# Reshaping a minibinder for a bacterial S1 peptidase

Our target is a peptidase S1 domain-containing protein from Corynebacterium durum. The site is built mostly from loops, with aromatic side chains flanking a polar pocket.

Here is the target sequence, possibly one domain of the protein: MVVMLGAATMTLTAPPAVAQSSFSSDGGQTYKKSPEGPTEKPLPQPQPSKTPAPSEAPDEQADDTMFHLSDGFHWLEKPGMVIPGAAFVNMRTGGACSSAYIVGNAEGNFMLTAGHCGAVGDRIGVRNNSGHIDQVGTVTLSEFEWAGKRDIALVKIDDMSKVHTEIAKNSRHTDYPGATQKIIGWAGAEWLQKHKPYICRMGHRTGITCGKFDRLESDGLFSFVSFVDRGDSGGPVYAVTDQGLVAVGVTSYKFLYDAGKTRAMLIEDVMNSRALKLVN

And here is our starting 92-residue minibinder: GKKTLREFGEIDIDWYDENPDLGREFLEALKNVKLDGDPEEMKKMLKLMRKYFEDLSKDKDAMKKSREIAKEILKEIEKLEKKVEKLEKKKK

Predicted starting complex, target first:
Amino acid sequence: MVVMLGAATMTLTAPPAVAQSSFSSDGGQTYKKSPEGPTEKPLPQPQPSKTPAPSEAPDEQADDTMFHLSDGFHWLEKPGMVIPGAAFVNMRTGGACSSAYIVGNAEGNFMLTAGHCGAVGDRIGVRNNSGHIDQVGTVTLSEFEWAGKRDIALVKIDDMSKVHTEIAKNSRHTDYPGATQKIIGWAGAEWLQKHKPYICRMGHRTGITCGKFDRLESDGLFSFVSFVDRGDSGGPVYAVTDQGLVAVGVTSYKFLYDAGKTRAMLIEDVMNSRALKLVN
Amino acid sequence: GKKTLREFGEIDIDWYDENPDLGREFLEALKNVKLDGDPEEMKKMLKLMRKYFEDLSKDKDAMKKSREIAKEILKEIEKLEKKVEKLEKKKK
Repeated sequence: MVVMLGAATMTLTAPPAVAQSSFSSDGGQTYKKSPEGPTEKPLPQPQPSKTPAPSEAPDEQADDTMFHLSDGFHWLEKPGMVIPGAAFVNMRTGGACSSAYIVGNAEGNFMLTAGHCGAVGDRIGVRNNSGHIDQVGTVTLSEFEWAGKRDIALVKIDDMSKVHTEIAKNSRHTDYPGATQKIIGWAGAEWLQKHKPYICRMGHRTGITCGKFDRLESDGLFSFVSFVDRGDSGGPVYAVTDQGLVAVGVTSYKFLYDAGKTRAMLIEDVMNSRALKLVN
Repeated sequence: GKKTLREFGEIDIDWYDENPDLGREFLEALKNVKLDGDPEEMKKMLKLMRKYFEDLSKDKDAMKKSREIAKEILKEIEKLEKKVEKLEKKKK
């Protein structure tokens, strides 16, 4: 295999000091400002994908017991890498959740997930094909309160060669990950309320499930029609548009009395308050 | 402060296999729950909670610690079901 050196990308002309907050030079127009929500740049109008929303969960109205749909999601359980929607393990507690998005700022690169999945200082790993857990990062931010008010965490990533940034098109793919979709930006509460988009989420227990935006909740949460189960927490929640996927949240929880709706934590506040950008 | 059973129904209980530390906290909070409001609604909530923790206690894919805590929670639910039945009789 012939490996071309990135010398062509090294032709980036560093801007003078006066433009350090601007885009990089020509040979590497790879640096784009991510959408920061609806206030700076119109986002594409959301519309449902023509691809059927693949709900791999059983009909919830016919059965009010807990369900488990891990069959057919083998690559999500043992991903070997940090992959949106796939499992990670908290190495202190042994608990498992799902990874959301890769984001970054001046302090480094991070995996977003749910706050209840770990405390600051916890080591985070991913399970490989042999079942061994390889450490991939450490929790550096964790916000969680009972009653579903805040549920967000950042895991600082040790090695970016161990992450994947795109979301798989299908959760039942036998080969990792198959076809993927780009995350074209992120949006917050105002965008969701205005567009009421078709929402999907991915987690390692139930794969991809999708449904209608329902409503904004208090304290940075929103609800949508979908199914989740134990282990899906922390996975990406995204709107589907004809131009790509828009990151909006991470999976937080469901109500026992309303198992057909999922609550998600908006990423808007953490993206803004910590100056985070999506890493694609 | 003490929580009502309705407030427990608004709390995500899926955490217990995701973070076993939270299962112990839930059990302690449940022991101090305030039985306030409509007994029929409280019975419905306790039934949903019982089904959830019965499922967790038998889930071979769940951690042993999670299954053990679920069994402790089920004992507390049984006590609460009896208390709510007494409240239902007084209301009638």

Binder E18 reaches into the pocket, hydrogen bonding with target H116, S233 and the backbone of G231 to S233. Nearby, binder W15 lies against target H116, F144 and W146, while the binder's third helix covers target L256 and Y257.

All structures here are modeled, so every effect on binding is a prediction. Each mutant is built on and compared with the template, our best design so far.

## 1. D14L and M63P

With D14L and M63P, computed binding holds steady. Leucine removes a negative charge beside target D229 and touches Y253, while proline keeps methionine's contact with target G94 and G95. Relieving that repulsion brings no net gain in this pair.

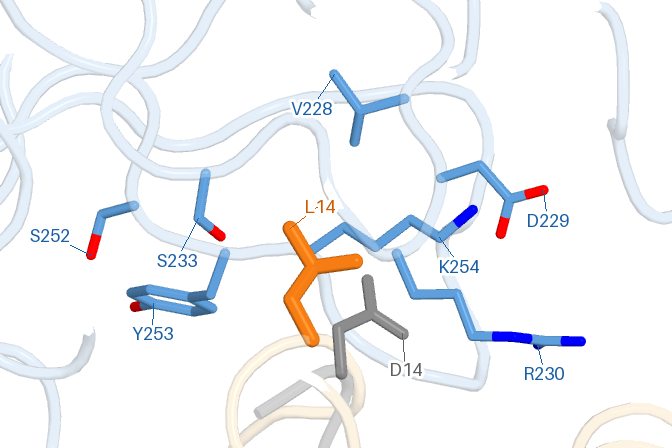
D14L near target D229, R230 and Y253, with the old side chain gray, the new one orange and target residues blue. The close-ups each come from a single predicted structure, whose polar contacts are dashed; a bond that most other predictions lack is treated as absent in the text.

## 2. N19F and M63W

N19F with M63W is expected to be a far weaker binder. In the template, binder N19 hydrogen bonds to the target's H116 backbone, and M63 rests on the two glycines. Bulky rings may not fit there, but the mutant cannot be placed reliably, so that remains a guess.

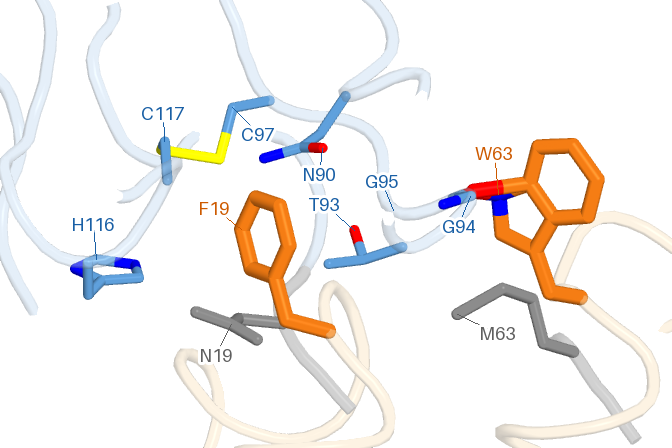
N19F and M63W, with target G94, G95 and H116.

## 3. E18D and L48F

Combine E18D with L48F, and predicted affinity decreases. The shorter aspartate still bonds to target H116 and S233 but loses the backbone bonds to D232 and S233. In helix 3, phenylalanine keeps target Y257 and gives up L256. Either change could be responsible.

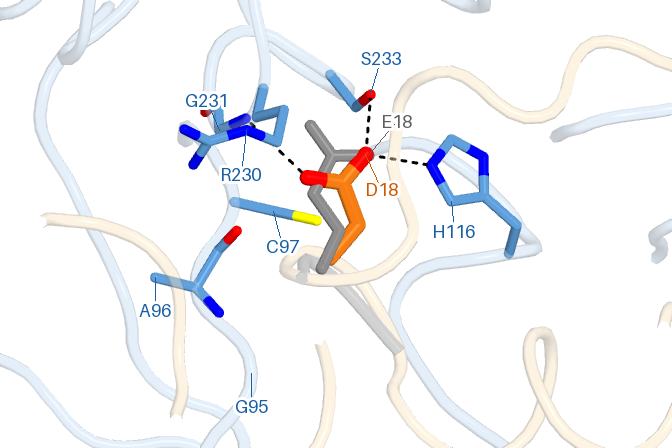
E18D among target C97, H116, G231 and S233.

## 4. E25A and M63L

The pair E25A and M63L is predicted to be harmless. Alanine in helix 2 gives up a hydrogen bond to target W146, and leucine touches target G94 but not G95. Binder W15 gains contacts with target S252 and Y253, which may compensate.

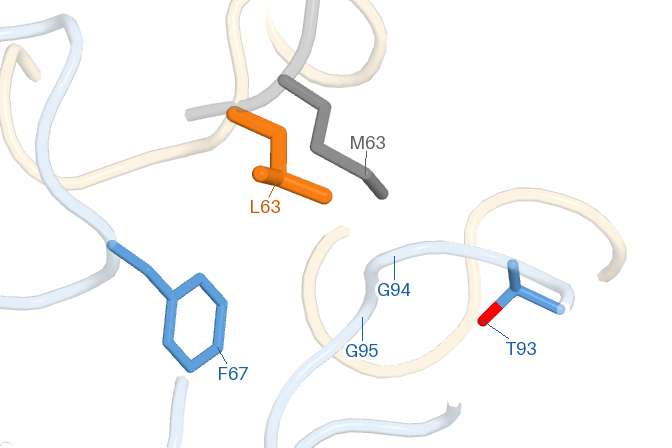
M63L beside target T93, G94 and G95.

## 5. L48R and M63D

With L48R and M63D, computed binding goes down. Arginine retains target Y257 but loses L256, and aspartate has no lasting hold on the target's glycines. Both changes put charge where a nonpolar side chain sat, which plausibly suits these surfaces poorly.

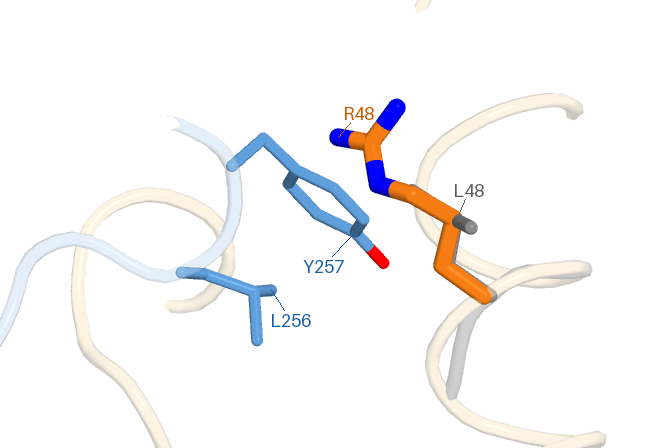
L48R near target L256 and Y257, with the old binder overlaid on the new pose.

## 6. E18P and L22M

The E18P, L22M mutant is predicted to bind more weakly. Proline loses glutamate's whole pocket network, the binder shifts, and its N19 lets go of target H116. Methionine keeps target F144 and adds W146, so proline, which can distort a helix, is the likelier culprit.

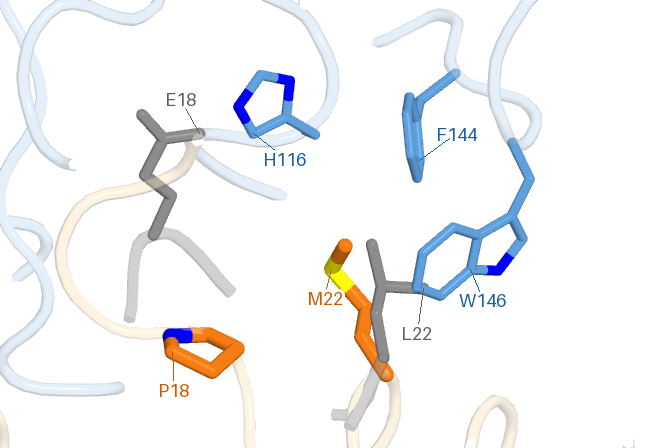
E18P and L22M with target H116, F144 and W146, the old binder overlaid on the new pose.

## 7. G9R and M63L

G9R and M63L leave predicted affinity about the same. Arginine reaches target Y257, which glycine only grazed, and leucine again touches just target G94. Binder W15 picks up target S252 and Y253, so added contacts need not add up to a gain.

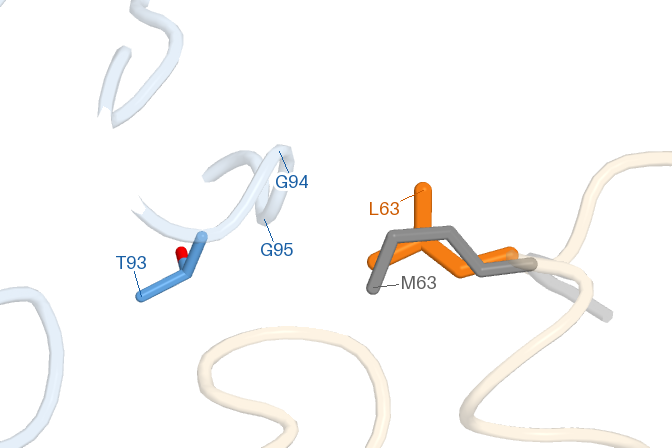
M63L against target T93, G94 and G95.

## 8. I11M and E18V

I11M with E18V is expected to bind about as well as the template. Methionine trades target W146 for L256. Valine loses glutamate's hydrogen bonds but nestles against target C97, H116 and C117, and its backbone bonds to T93. Nonpolar contact may therefore substitute for the polar network, at least in this pairing.

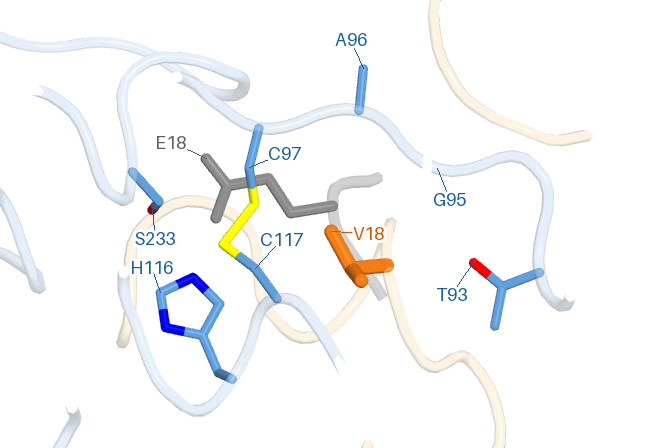
E18V among target T93, C97, H116 and C117.

## 9. L48Q and Y52I

Computed binding hardly moves with L48Q and Y52I, both in helix 3. Glutamine loses target L256 but hydrogen bonds to Y257; isoleucine keeps target L256 and loses M66. So binder position 48 can leave L256 without a net penalty.

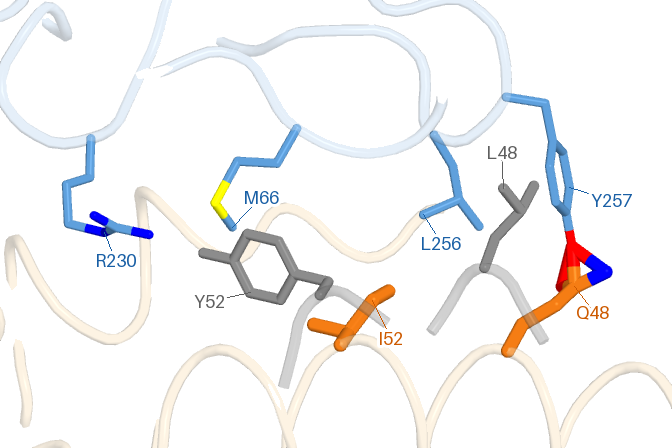
L48Q and Y52I near target M66, L256 and Y257.

## 10. W15Y and Y52N

Together, W15Y and Y52N are predicted to be harmless. Tyrosine preserves tryptophan's contacts with target H116, F144 and W146 and adds Y253, suggesting that either ring suits this aromatic cluster. Asparagine retains target L256 but not M66. Our template is still the starting design.

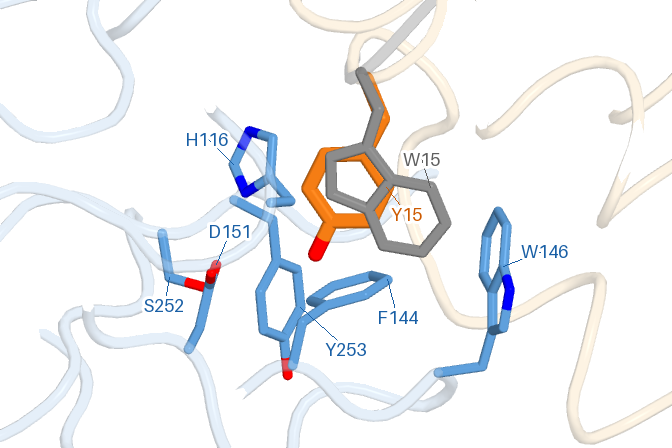
W15Y among target H116, F144, W146 and Y253.

## 11. D14Q and Y16Q

With D14Q and Y16Q, predicted affinity increases, and this mutant becomes the template. Binder Q14 removes the like charge near target D229, hydrogen bonds to the D229 and K254 backbones, and touches Y253. Position 16 only brushes target W146, before and after. A better fit at 14 may explain the gain, since removing the charge was not enough in mutant 1, but neither change is tested alone.

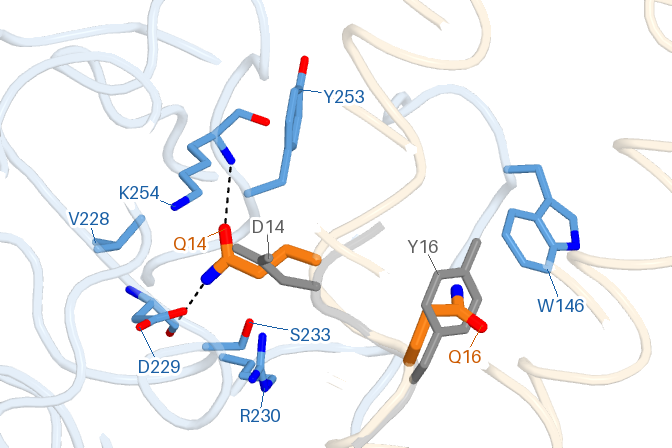
D14Q and Y16Q with target W146, D229, Y253 and K254.

## 12. L22D and M45Q

L22D with M45Q is predicted to bind far more weakly. Leucine sat against target H116, F144 and W146, and methionine against target Y257; neither replacement keeps a stable contact. A carboxylate is costly to bury among aromatic rings, which probably contributes.

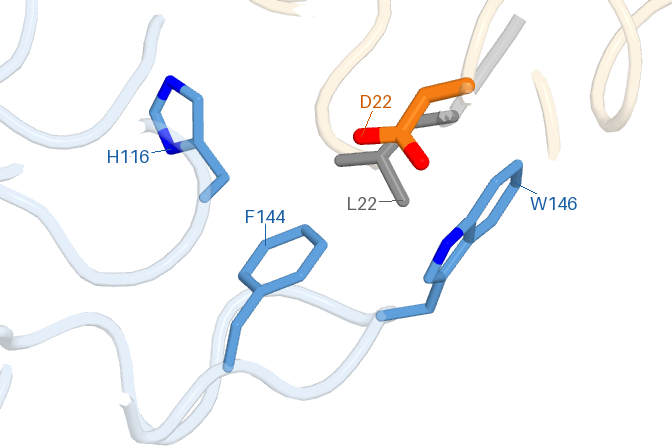
L22D beside target H116, F144 and W146.

## 13. G9A and L48V

Under G9A and L48V, computed binding is essentially unchanged. Where glycine made little contact, alanine forms a backbone hydrogen bond with target L256 and touches Y257. Valine, smaller but still nonpolar, keeps leucine's contacts with both.

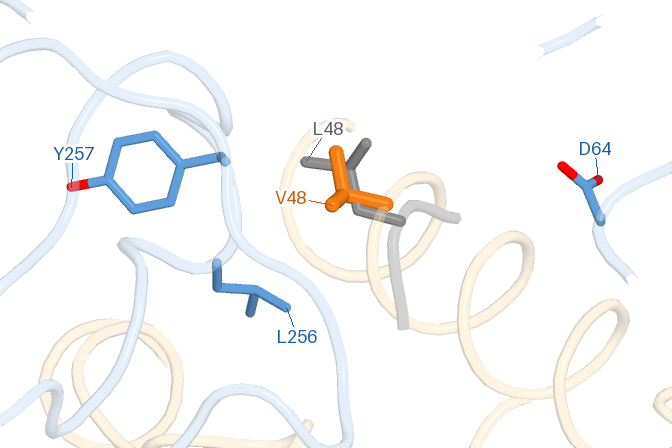
L48V near target D64, L256 and Y257.

## 14. Q14R and E18Q

The combination of Q14R and E18Q is predicted to be harmful. Arginine exchanges the bonds to target D229 and K254 for one to the S252 backbone. Binder Q18 leaves target H116 and S233 for T93 and A96, and binder N19 and D21 lose their polar links. Mutant 8 tolerated similar losses, perhaps because valine stayed against target H116; arginine may also be at fault.

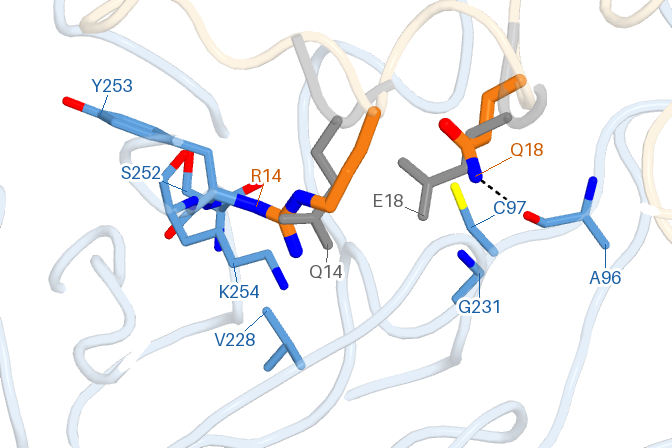
E18Q and Q14R with target A96, C97, S252 and Y253.

## 15. Q14F and E25A

Predicted affinity stays level with Q14F and E25A. Phenylalanine replaces glutamine's hydrogen bonds with broad contact across target V228, D229, R230, Y253 and K254, while alanine still touches target W146. Hydrogen bonding from binder position 14 thus seems replaceable.

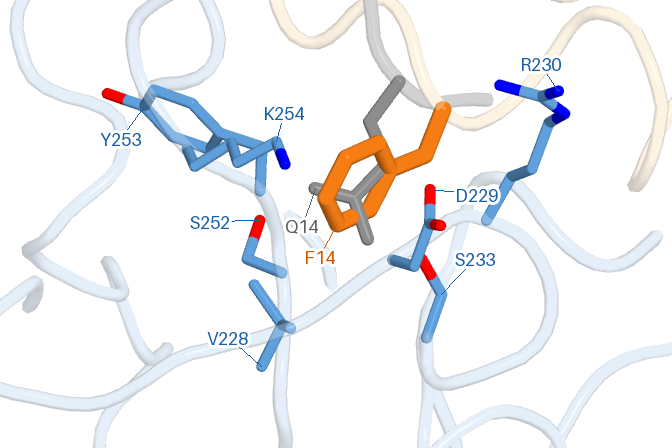
Q14F among target V228, D229, R230, Y253 and K254.

## 16. G9A and D12I

G9A with D12I is predicted to bind more tightly, and both changes are kept. Isoleucine swaps aspartate's bond to the target A147 backbone for nonpolar contact with W146. The binder shifts, bringing its K3 and E7 onto target F255 and bonding E7 to target Y257. Alanine makes no lasting contact and brought no gain in mutant 13, so D12I is the likelier driver, though untested alone.

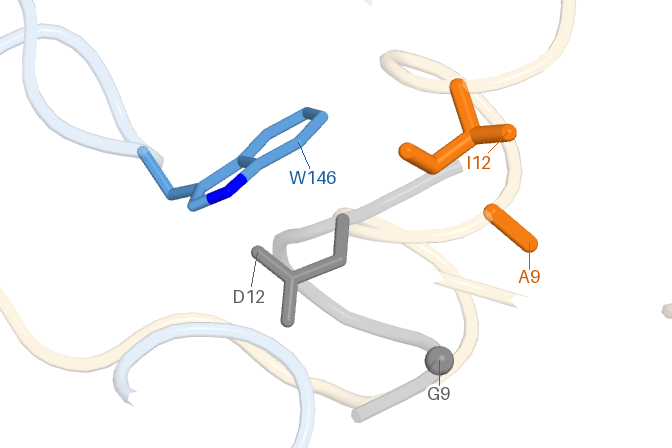
D12I and G9A with target W146, the old binder overlaid on the new pose.

## What this target wants

Our best design is mutant 16, carrying G9A, D12I, D14Q and Y16Q. It is expected to be a far stronger binder than the start, and its interface is modeled with confidence.

Here is its sequence: GKKTLREFAEIIIQWQDENPDLGREFLEALKNVKLDGDPEEMKKMLKLMRKYFEDLSKDKDAMKKSREIAKEILKEIEKLEKKVEKLEKKKK

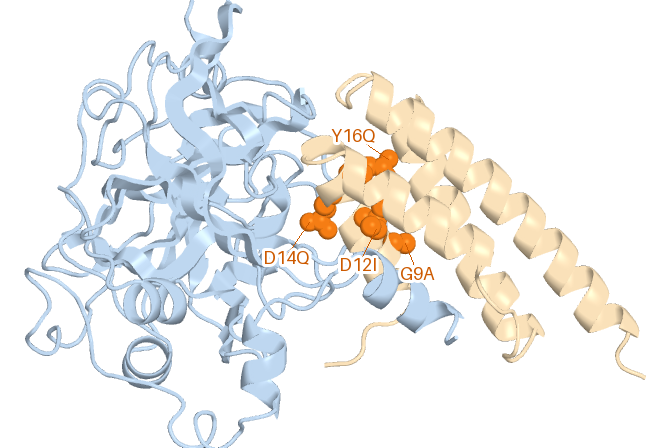
The final complex, target pale blue and binder pale orange, with side chains that differ from the start as orange spheres.

The predictions favor an interface centered on helix 1. Around target H116, F144 and W146, they favor nonpolar cover from the binder: isoleucine at 12, an aromatic ring at 15 and, from helix 2, leucine at 22. Beside target D229, they favor uncharged glutamine or phenylalanine at 14. The pocket suits glutamate at 18, supported by binder N19, with valine the only tolerated alternative tried.

Binder positions 9, 25, 48 and 52 are more forgiving. Remembering that every change came paired, the predictions argue against aspartate at 22 or 63, aspartate, proline or glutamine at 18, arginine at 14 or 48, and large rings at 19 and 63 together.